The target is a nuclear transport factor 2 family protein from Actinomycetes.

Target sequence: MSESAESAEPAESAEAVGSKYAVAETCTRMAVHADRREWELLRGLFAEKVLLDYTSLTGGAPAQLTPQEIADAWSATLGGYDATQHLITNQLVETDGDRAVCTASFQATHRLATAHGTPLWTLGGDYRWELTRSGGRWLIHTVVMTATWGKGNQDLPVQAAARR

Starting nanobody binder, numbered sequentially along its chain: QVQLVESGGGLVQPRGSLRLSCAASGFKFGIPFMSWYRQAPGKEREMVSTINYFGDYTNYSDSVKGRFTISRDNAKNTVYLHMNSLKPEDTAVYYCNALSMLGNPWGQGTQVTVSS

Computed backbone of the complex, before any changes:
């Protein structure tokens, strides 16, 4: 049996607070491990099958990926930059038993010092993560990235991919 | 199995026009960037033009600005390069490139030869 929040929700139990913290940290670790190129640790955050919806940037349709496929995709797309930094803020978490949703704002800055044009590209928007608790751990099974703005050198993704 | 197939190359006279096409198939995700590159004999491959998925960003090398236009048809998963005012220095193999989340494949190329 799950409980859902009503308006004017009372103070949460220590157990609920602990779960919300663990969920928020898991979602933030997705950004941290990607920026640090810690692909093994990144893979450990995900369920066996993950729905990735980056269609606000990529077009097309969402796709189902394994953790290894995500790590391969992101190492290919991010690995050509000198640096990437994802700032994750405004985390809001809702839990219902072994299920959770985390939303956040993000800004992701990409740097390529050898770029034609300016060396920075920043993408901003929102994330939504959906998670399931399994074996005492929260695992991400859905990631929705909604890009709402960008600033800087829009050619940087292409230049970074060519550099690799 | 992803695939990029270029077409539309050929022999053309100076100041002539050609339209290149690159049809993409087998991609799981959308293709956020599609690009044309070219390589003349003995030279490095160079970027010619890039377009994003939504068509609201395009980029051109200085050597082709004002003469070439990139466009795409997302329903057909196809990118085009409209080449006008062609010069002998545009002679090259033209390659299509797709940047996707799962890879950055290249087509096999199509020869464009501008007679002198």
């Amino acid at each position: 049996m799950s409980e859902s929040a009503e308006s004017a929700e009372p103070a949460e139990s220590a157990e609920a607070v602990g779960s919300k913290y663990a969920v928020a940290e898991t979602c933030t670790r997705m950004a941290v491990h990607a920026d640090r190129r810690e692909w093994e640790l990144l893979r450990g955050l995900f369920a066996e099958k993950v729905l990735l919806d980056y269609t606000s940037l990529t077009g097309g349709a969402p796709a189902q990926l394994t953790p290894q496929e995500i790590a391969d995709a992101w190492s290919a797309t991010l690995g050509g930059y000198d640096a990437t930094q994802h700032l994750i803020t405004n985390q809001l978490v809702e839990t219902d038993g072994d299920r959770a949703v985390c939303t956040a704002s993000f800004q992701a800055t990409h740097r390529l010092a050898t770029a034609h044009g300016t060396p920075l590209w920043t993408l901003g928007g929102d994330y939504r993560w959906e998670l399931t608790r399994s074996g005492g751990r929260w695992l991400i099974h859905t990631v929705v990235m909604t890009a709402t703005w960008g600033k800087g050198n829009q050619d940087l993704p292409v230049q970074a991919a060519a550099r690799r | 199995q992803v695939q990029l197939v270029e077409s539309g190359g050929g022999l053309v006279q100076p100041r002539g026009s050609l339209r290149l096409s690159c049809a993409a198939s087998g991609f799981k995700f959308g293709i956020p960037f599609m690009s044309w590159y070219r390589q003349a004999p003995g030279k490095e491959r160079e970027m010619v033009s890039t377009i994003n998925y939504f068509g609201d960003y395009t980029n051109y090398s200085d050597s082709v600005k004002g003469r070439f236009t990139i466009s795409r048809d997302n329903a057909k998963n196809t990118v085009y390069l409209h080449m006008n005012s062609l010069k002998p220095e545009d002679t090259a193999v033209y390659y299509c490139n797709a940047l996707s989340m799962l890879g950055n494949p290249w087509g096999q190329g199509t020869q464009v030869t501008v007679s002198s």

All structures and binding effects described here are computed predictions, with no measurements behind them.

## Candidate 1: G30F and N59V

Taking the starting binder as the template, what do G30F in CDR1 and N59V in CDR2 do?

Result: The pair is predicted to be strongly harmful, and no reliable complex emerges. Binder G30 originally grazes target T58, G59 and G60, while binder N59 brushes target D155. A phenyl ring may crowd the first site, and valine offers aspartate no polar partner, but either edit could be responsible.

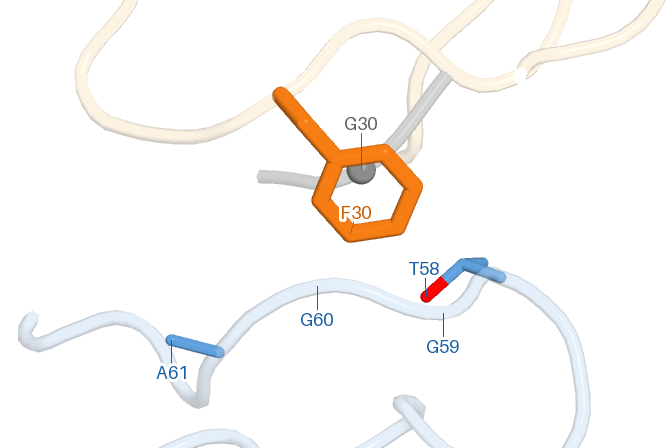
Binder edit G30F beside target T58, G59, G60 and A61, with the old side chain gray, the new one orange and target residues blue. Each close-up shows one of several predicted models, with close polar atoms joined by dashes; the text counts only contacts that most of the models share.

## Candidate 2: N52M

How does the binder respond to N52M in CDR2?

Result: On this template, the edit is predicted to be very harmful. The asparagine only skims target Q154, yet with methionine the binder cannot be placed confidently. So faint an original contact does not explain the loss.

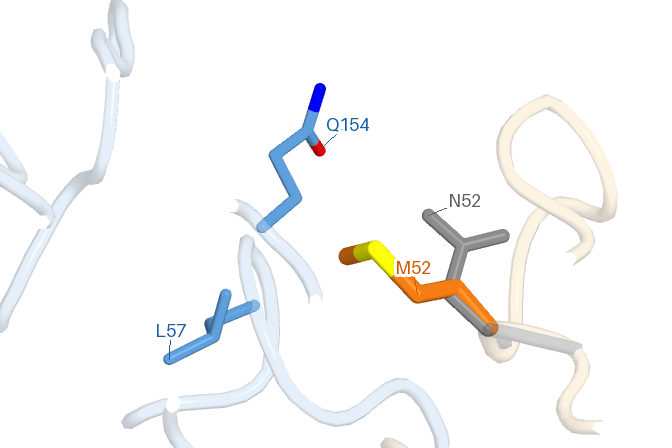
Binder edit N52M near target L57 and Q154.

## Candidate 3: M101S

What follows from M101S in CDR3?

Result: Serine here is predicted to be highly harmful, leaving the binding arrangement uncertain. Binder M101 rests against target Y54 and A73. A short, polar serine probably cannot cover the nonpolar surface that the long methionine reaches.

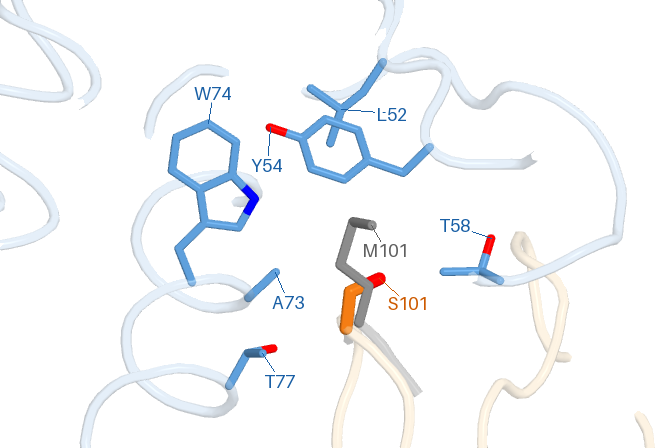
Binder edit M101S with target L52, Y54, A73 and W74.

## Candidate 4: Y57S

What is the effect of Y57S in CDR2?

Result: The swap is predicted to be severely harmful, and no dependable complex forms. Binder Y57 lies against target Q154 and D155. Serine keeps a hydroxyl but gives up the ring, which suggests that a broad side chain matters even beside these polar residues.

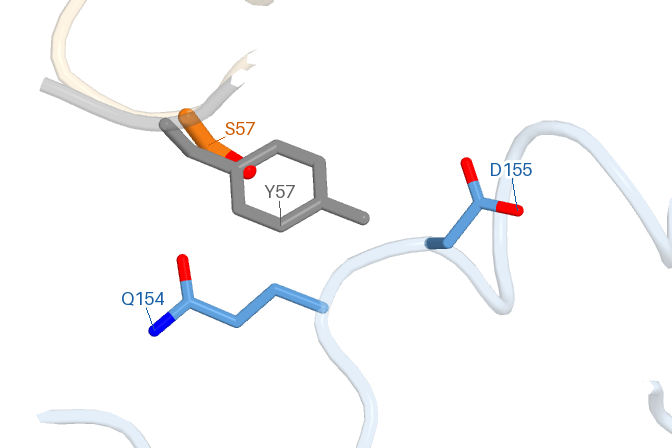
Binder edit Y57S beside target Q154 and D155.

## Candidate 5: I31Y, P32Y and S100L

How do I31Y and P32Y in CDR1 fare with S100L in CDR3?

Result: Together they are predicted to be very harmful. In the template, binder I31 forms a backbone-to-backbone hydrogen bond with target T58, binder P32 leans on that same threonine, and binder S100 grazes target T77. Adjacent tyrosines might overfill the space, but the candidate has no trustworthy placement to confirm this.

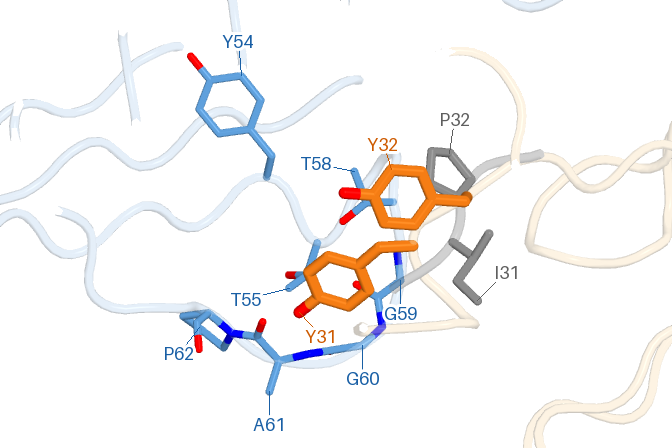
Binder edits P32Y and I31Y, laid onto the template's pose, near target Y54, T58 and G59.

## Candidate 6: K28F, G30Y and M101Y

What happens with K28F and G30Y in CDR1, plus M101Y in CDR3?

Result: This aromatic trio is predicted to be strongly harmful, with no credible binding geometry. Phenylalanine cannot keep binder K28's salt bridge to target E69. Rigid rings also replace the binder's glycine near target T58 and its flexible methionine against target Y54 and A73. Lost charge pairing and crowding are both plausible causes.

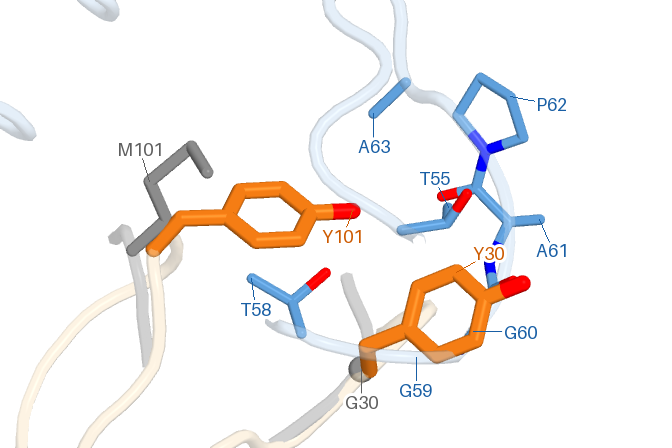
Binder edits M101Y and G30Y, overlaid on the template's pose, with target T55, T58, G59 and A63.

## Candidate 7: F29A, P32F and Y53H

What comes of F29A and P32F in CDR1, combined with Y53H in CDR2?

Result: The combination is predicted to be helpful and becomes the template. Binder position 29 gives up its packing on target L52, A63 and L65, keeping only a light touch on A63. Binder F32 spreads across target Y54, L57 and T58, where proline reached only T58. Binder H53 still lies against target T58 and G59, but hydrogen-bonds to the backbone of T58, whereas tyrosine bonded to that of G60.

Elsewhere, binder M101 gains target L52, and binder I31 loses its backbone bond. Moving aromatic bulk from position 29 to 32 may suit this nonpolar patch, though no edit is isolated.

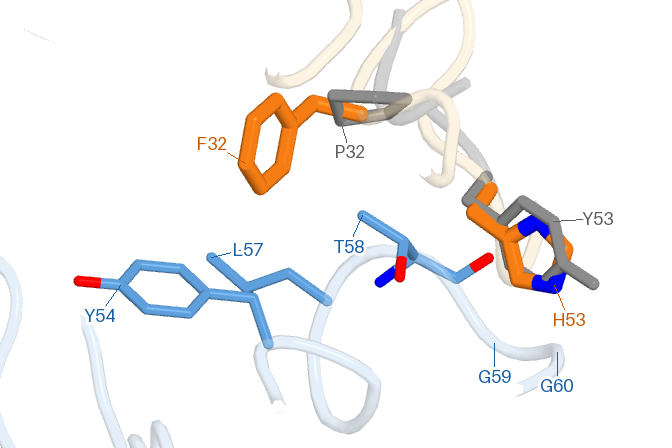
Binder edits Y53H and P32F with target Y54, L57, T58, G59 and G60.

## Candidate 8: G30A, T50Y and L102D

How does the template take G30A in CDR1, T50Y in CDR2 and L102D in CDR3?

Result: The set is predicted to be highly harmful. Binder A30 now presses on target T58, and binder Y50 packs against target D155 and V158, hydrogen-bonding to D155, where threonine only brushed them. However, binder D102 loses leucine's contact with target L65, and binder F32, F54 and M101 let go of target Y54, L57 and L52, respectively. A charge beside a nonpolar patch, or a shifted fit, could outweigh the new contacts.

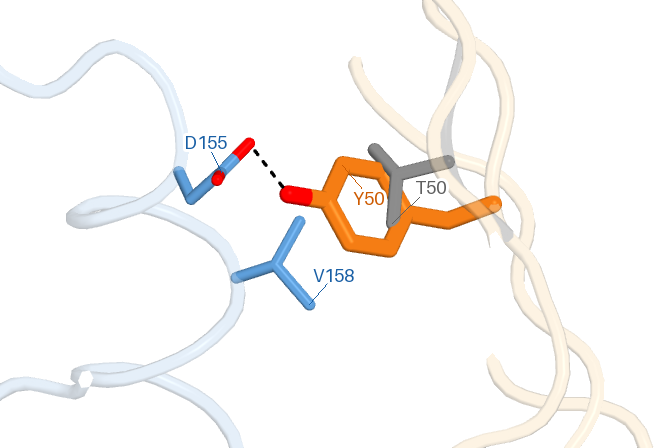
Binder edit T50Y beside target D155 and V158.

## Candidate 9: N59I and L99V

What do N59I in CDR2 and L99V in CDR3 bring?

Result: These edits are predicted to be very harmful. Binder L99 covers target P157, V158 and A161, but the shorter valine retains only A161. Binder I59 grazes target D155 as asparagine did, though it has no polar group to offer, and binder Y57 loses its contact with D155. Reduced reach and poorer polar matching may both contribute.

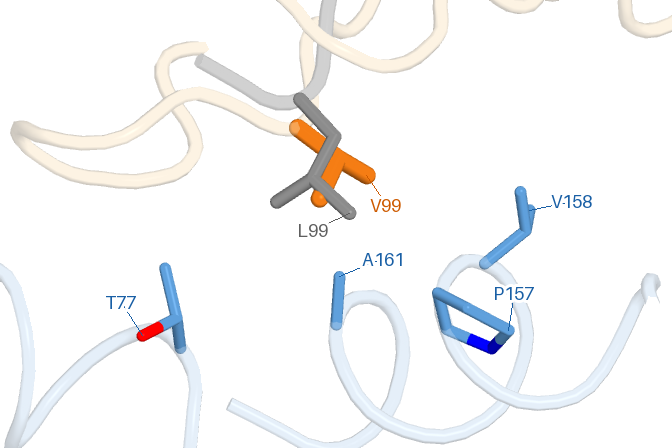
Binder edit L99V with target T77, P157, V158 and A161.

## Candidate 10: H53L and M101L

What changes with H53L in CDR2 and M101L in CDR3?

Result: The leucine pair is predicted to be severely harmful, and the complex becomes uncertain. Leucine cannot reproduce binder H53's side-chain hydrogen bond to the backbone of target T58. Being branched, it may also fit poorly where binder M101 meets target L52 and Y54. The two effects cannot be separated.

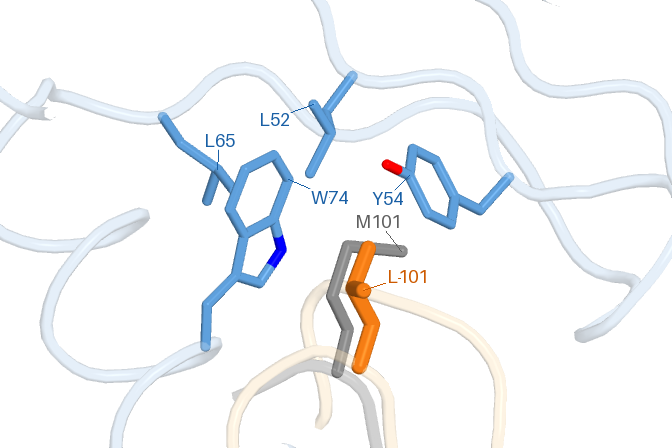
Binder edit M101L among target L52, Y54, L65 and W74.

## Candidate 11: N52M and L102M

What is the outcome of N52M in CDR2 alongside L102M in CDR3?

Result: This pair is predicted to be helpful, and both edits join the template. Binder N52 has no lasting target contact, whereas methionine reaches target Q154 and P157. Binder M102 only brushes target L65 and E69, where leucine packed on L65. Binder F33, T50 and H53 gain target A161, V158 and L57, respectively, although H53's hydrogen bond disappears, as do the contacts of binder F32 with target Y54 and binder F54 with target S56.

Broader nonpolar coverage around target P157 may explain the gain. Since N52M alone is harmful in candidate 2, its effect seems to depend on the surrounding sequence.

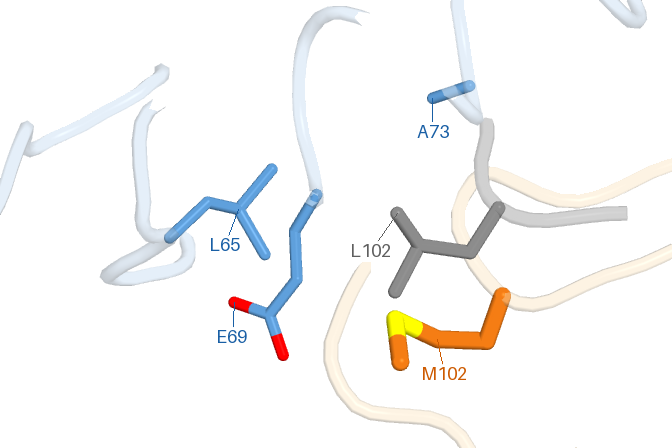
Binder edit L102M near target L65, E69 and A73.

## Candidate 12: G30N, Y57N and N104L

How do G30N in CDR1, Y57N in CDR2 and N104L in CDR3 perform?

Result: They are predicted to be strongly harmful, yielding no convincing complex. Binder G30 and N104 only skim the target, near T58 and A161, respectively, while binder Y57 lies against target Q154 and D155. Losing that ring is a reasonable suspect given candidate 4, but the other edits could share the blame.

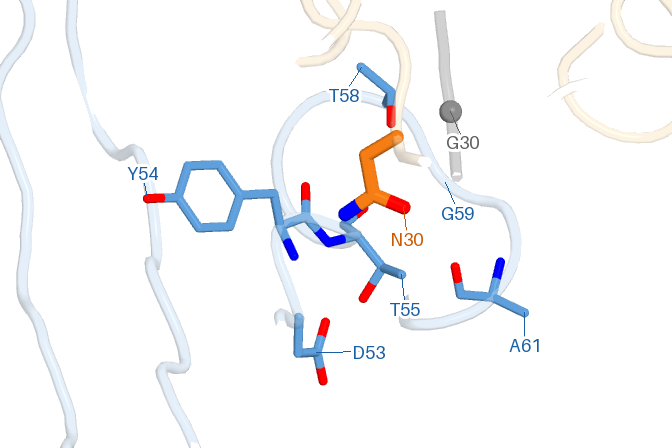
Binder edit G30N beside target T55, T58, G59 and A61.

## Candidate 13: G55L

What does G55L in CDR2 do by itself?

Result: It is predicted to be helpful and is carried into the template. The binder's glycine has no steady contact, and leucine lightly touches target G150 and Q154. These touches hardly explain the gain. Leucine may cover the edge of the interface or restrict the loop's flexibility.

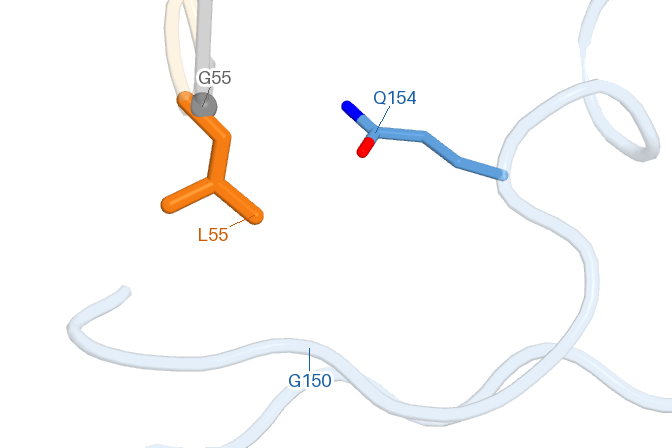
Binder edit G55L near target G150 and Q154.

## Candidate 14: A29Q, Y57R and N104S

What follows from A29Q in CDR1, Y57R in CDR2 and N104S in CDR3?

Result: The trio is predicted to be highly harmful, despite new hydrogen bonds. Binder Q29 bonds to the backbone of target L52, binder R57 to target Q154, and binder S104 to target R164. Yet arginine lacks tyrosine's packing on target D155, and target Q154 loses both its packing with binder M52 and its backbone hydrogen bond with binder F54. Polar contacts that compete with water may repay little of that cost.

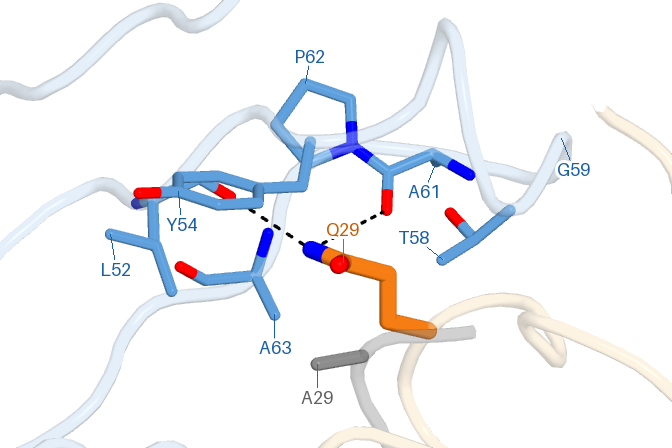
Binder edit A29Q with target L52, T58 and A63.

## Candidate 15: A29F, M52N and H53Y

What if A29F in CDR1, and M52N and H53Y in CDR2, restore the starting residues?

Result: Reverting them is predicted to be very harmful. Binder F29 regains target L52, A63 and L65, but binder N52 merely grazes target Q154 and loses P157. Binder Y53 keeps target T58 without histidine's contacts to L57 and G59, and binder F54 leaves target W121. The template's CDR2 packing appears to be worth more than the recovered contacts.

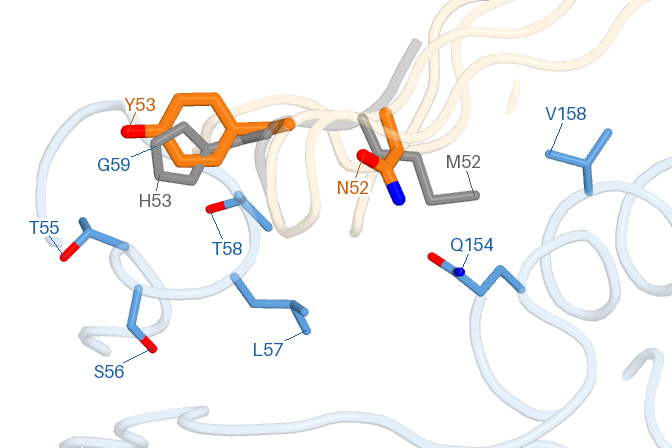
Binder edits H53Y and M52N with target L57, T58, G59 and Q154.

## Candidate 16: L55W and L99W

How do L55W in CDR2 and L99W in CDR3 fare?

Result: The tryptophans are predicted to be severely harmful. Binder W55 packs against target W121, G150 and Q154, more extensively than leucine, while position 99 trades target T77 for A76, A161 and R164. Meanwhile binder F54 loses target W121 and its backbone bond to Q154, and binder M52 loses Q154 too. The large rings may displace well-placed neighbours.

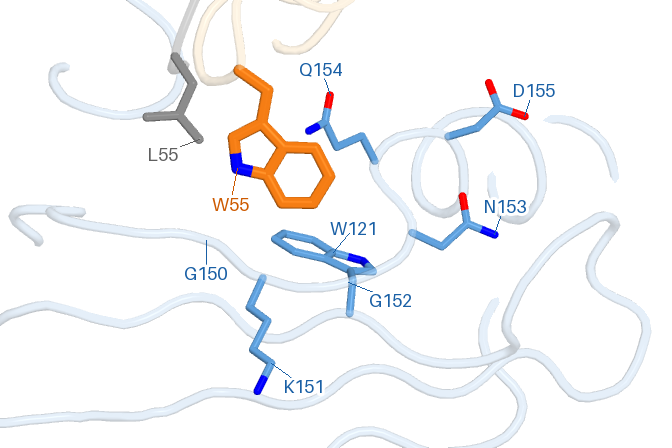
Binder edit L55W beside target W121, G150 and Q154.

## Candidate 17: Y57L

What difference does Y57L in CDR2 make?

Result: The edit is predicted to be harmful, so the template stays. The binder's leucine keeps target Q154 and gains W121, but leaves D155. Binder M52's packing on target Q154 is lost, along with hydrogen bonds from binder F54 to Q154 and binder N59 to D155. New backbone bonds form elsewhere, but tyrosine seems to support this cluster better.

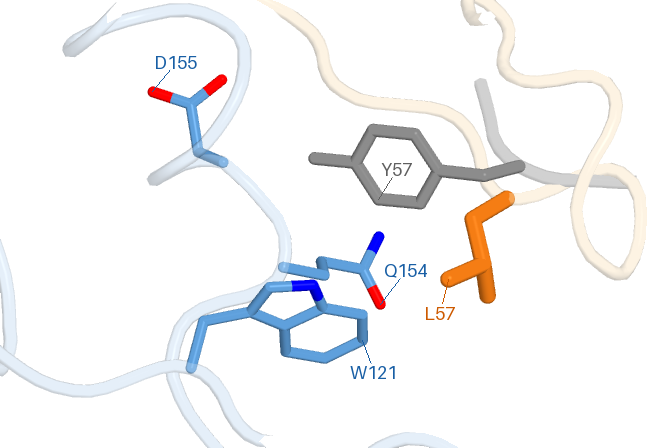
Binder edit Y57L with target W121, Q154 and D155.

## The resulting design

The best design is candidate 13, carrying F29A, P32F, N52M, Y53H, G55L and L102M. It is predicted to be a large improvement on the start, and its interface is modelled with confidence.

Final sequence: QVQLVESGGGLVQPRGSLRLSCAASGFKAGIFFMSWYRQAPGKEREMVSTIMHFLDYTNYSDSVKGRFTISRDNAKNTVYLHMNSLKPEDTAVYYCNALSMMGNPWGQGTQVTVSS

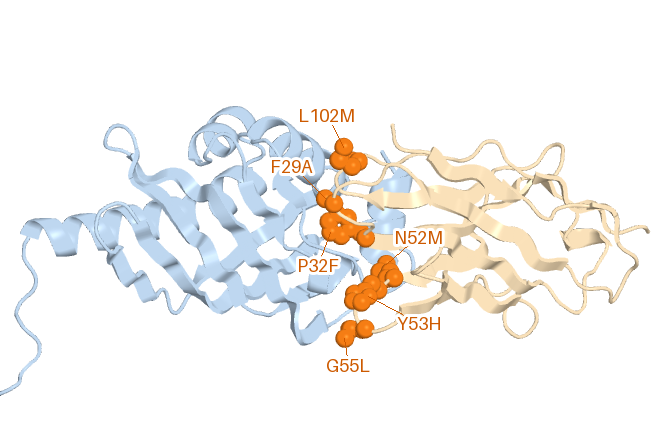
The whole final complex, with the target pale blue, the binder pale orange and side chains that differ from the start as orange spheres.

## What this target wants

The predictions favor a largely nonpolar interface centred on CDR2. Binder F54 sits among target L57, W121, L123, A147 and W149, while binder F33 covers target P157, V158 and A161, although neither position is varied. Binder F32 and H53 place rings against target L57 and T58, an arrangement favored together with a small A29.

Around target Q154 and D155, the predictions favor tyrosine at binder position 57, a moderately sized leucine at 55 and, in this background, methionine at 52. In CDR3, a long, flexible methionine at 101 suits target L52, Y54, A73 and W74, with binder L99 against target T77. Binder K28 pairs with target E69 and binder N59 with target D155, so these are best kept charged and polar, respectively.

The clearest edits to avoid are serine at binder position 101 and serine or leucine at 57. Replacing binder G30, putting a negative charge at 102, and placing tryptophans at 55 and 99 also look unfavorable, though only in combined edits. Extra contacts are no guarantee of better predicted binding, particularly when they come at the expense of CDR2's existing fit.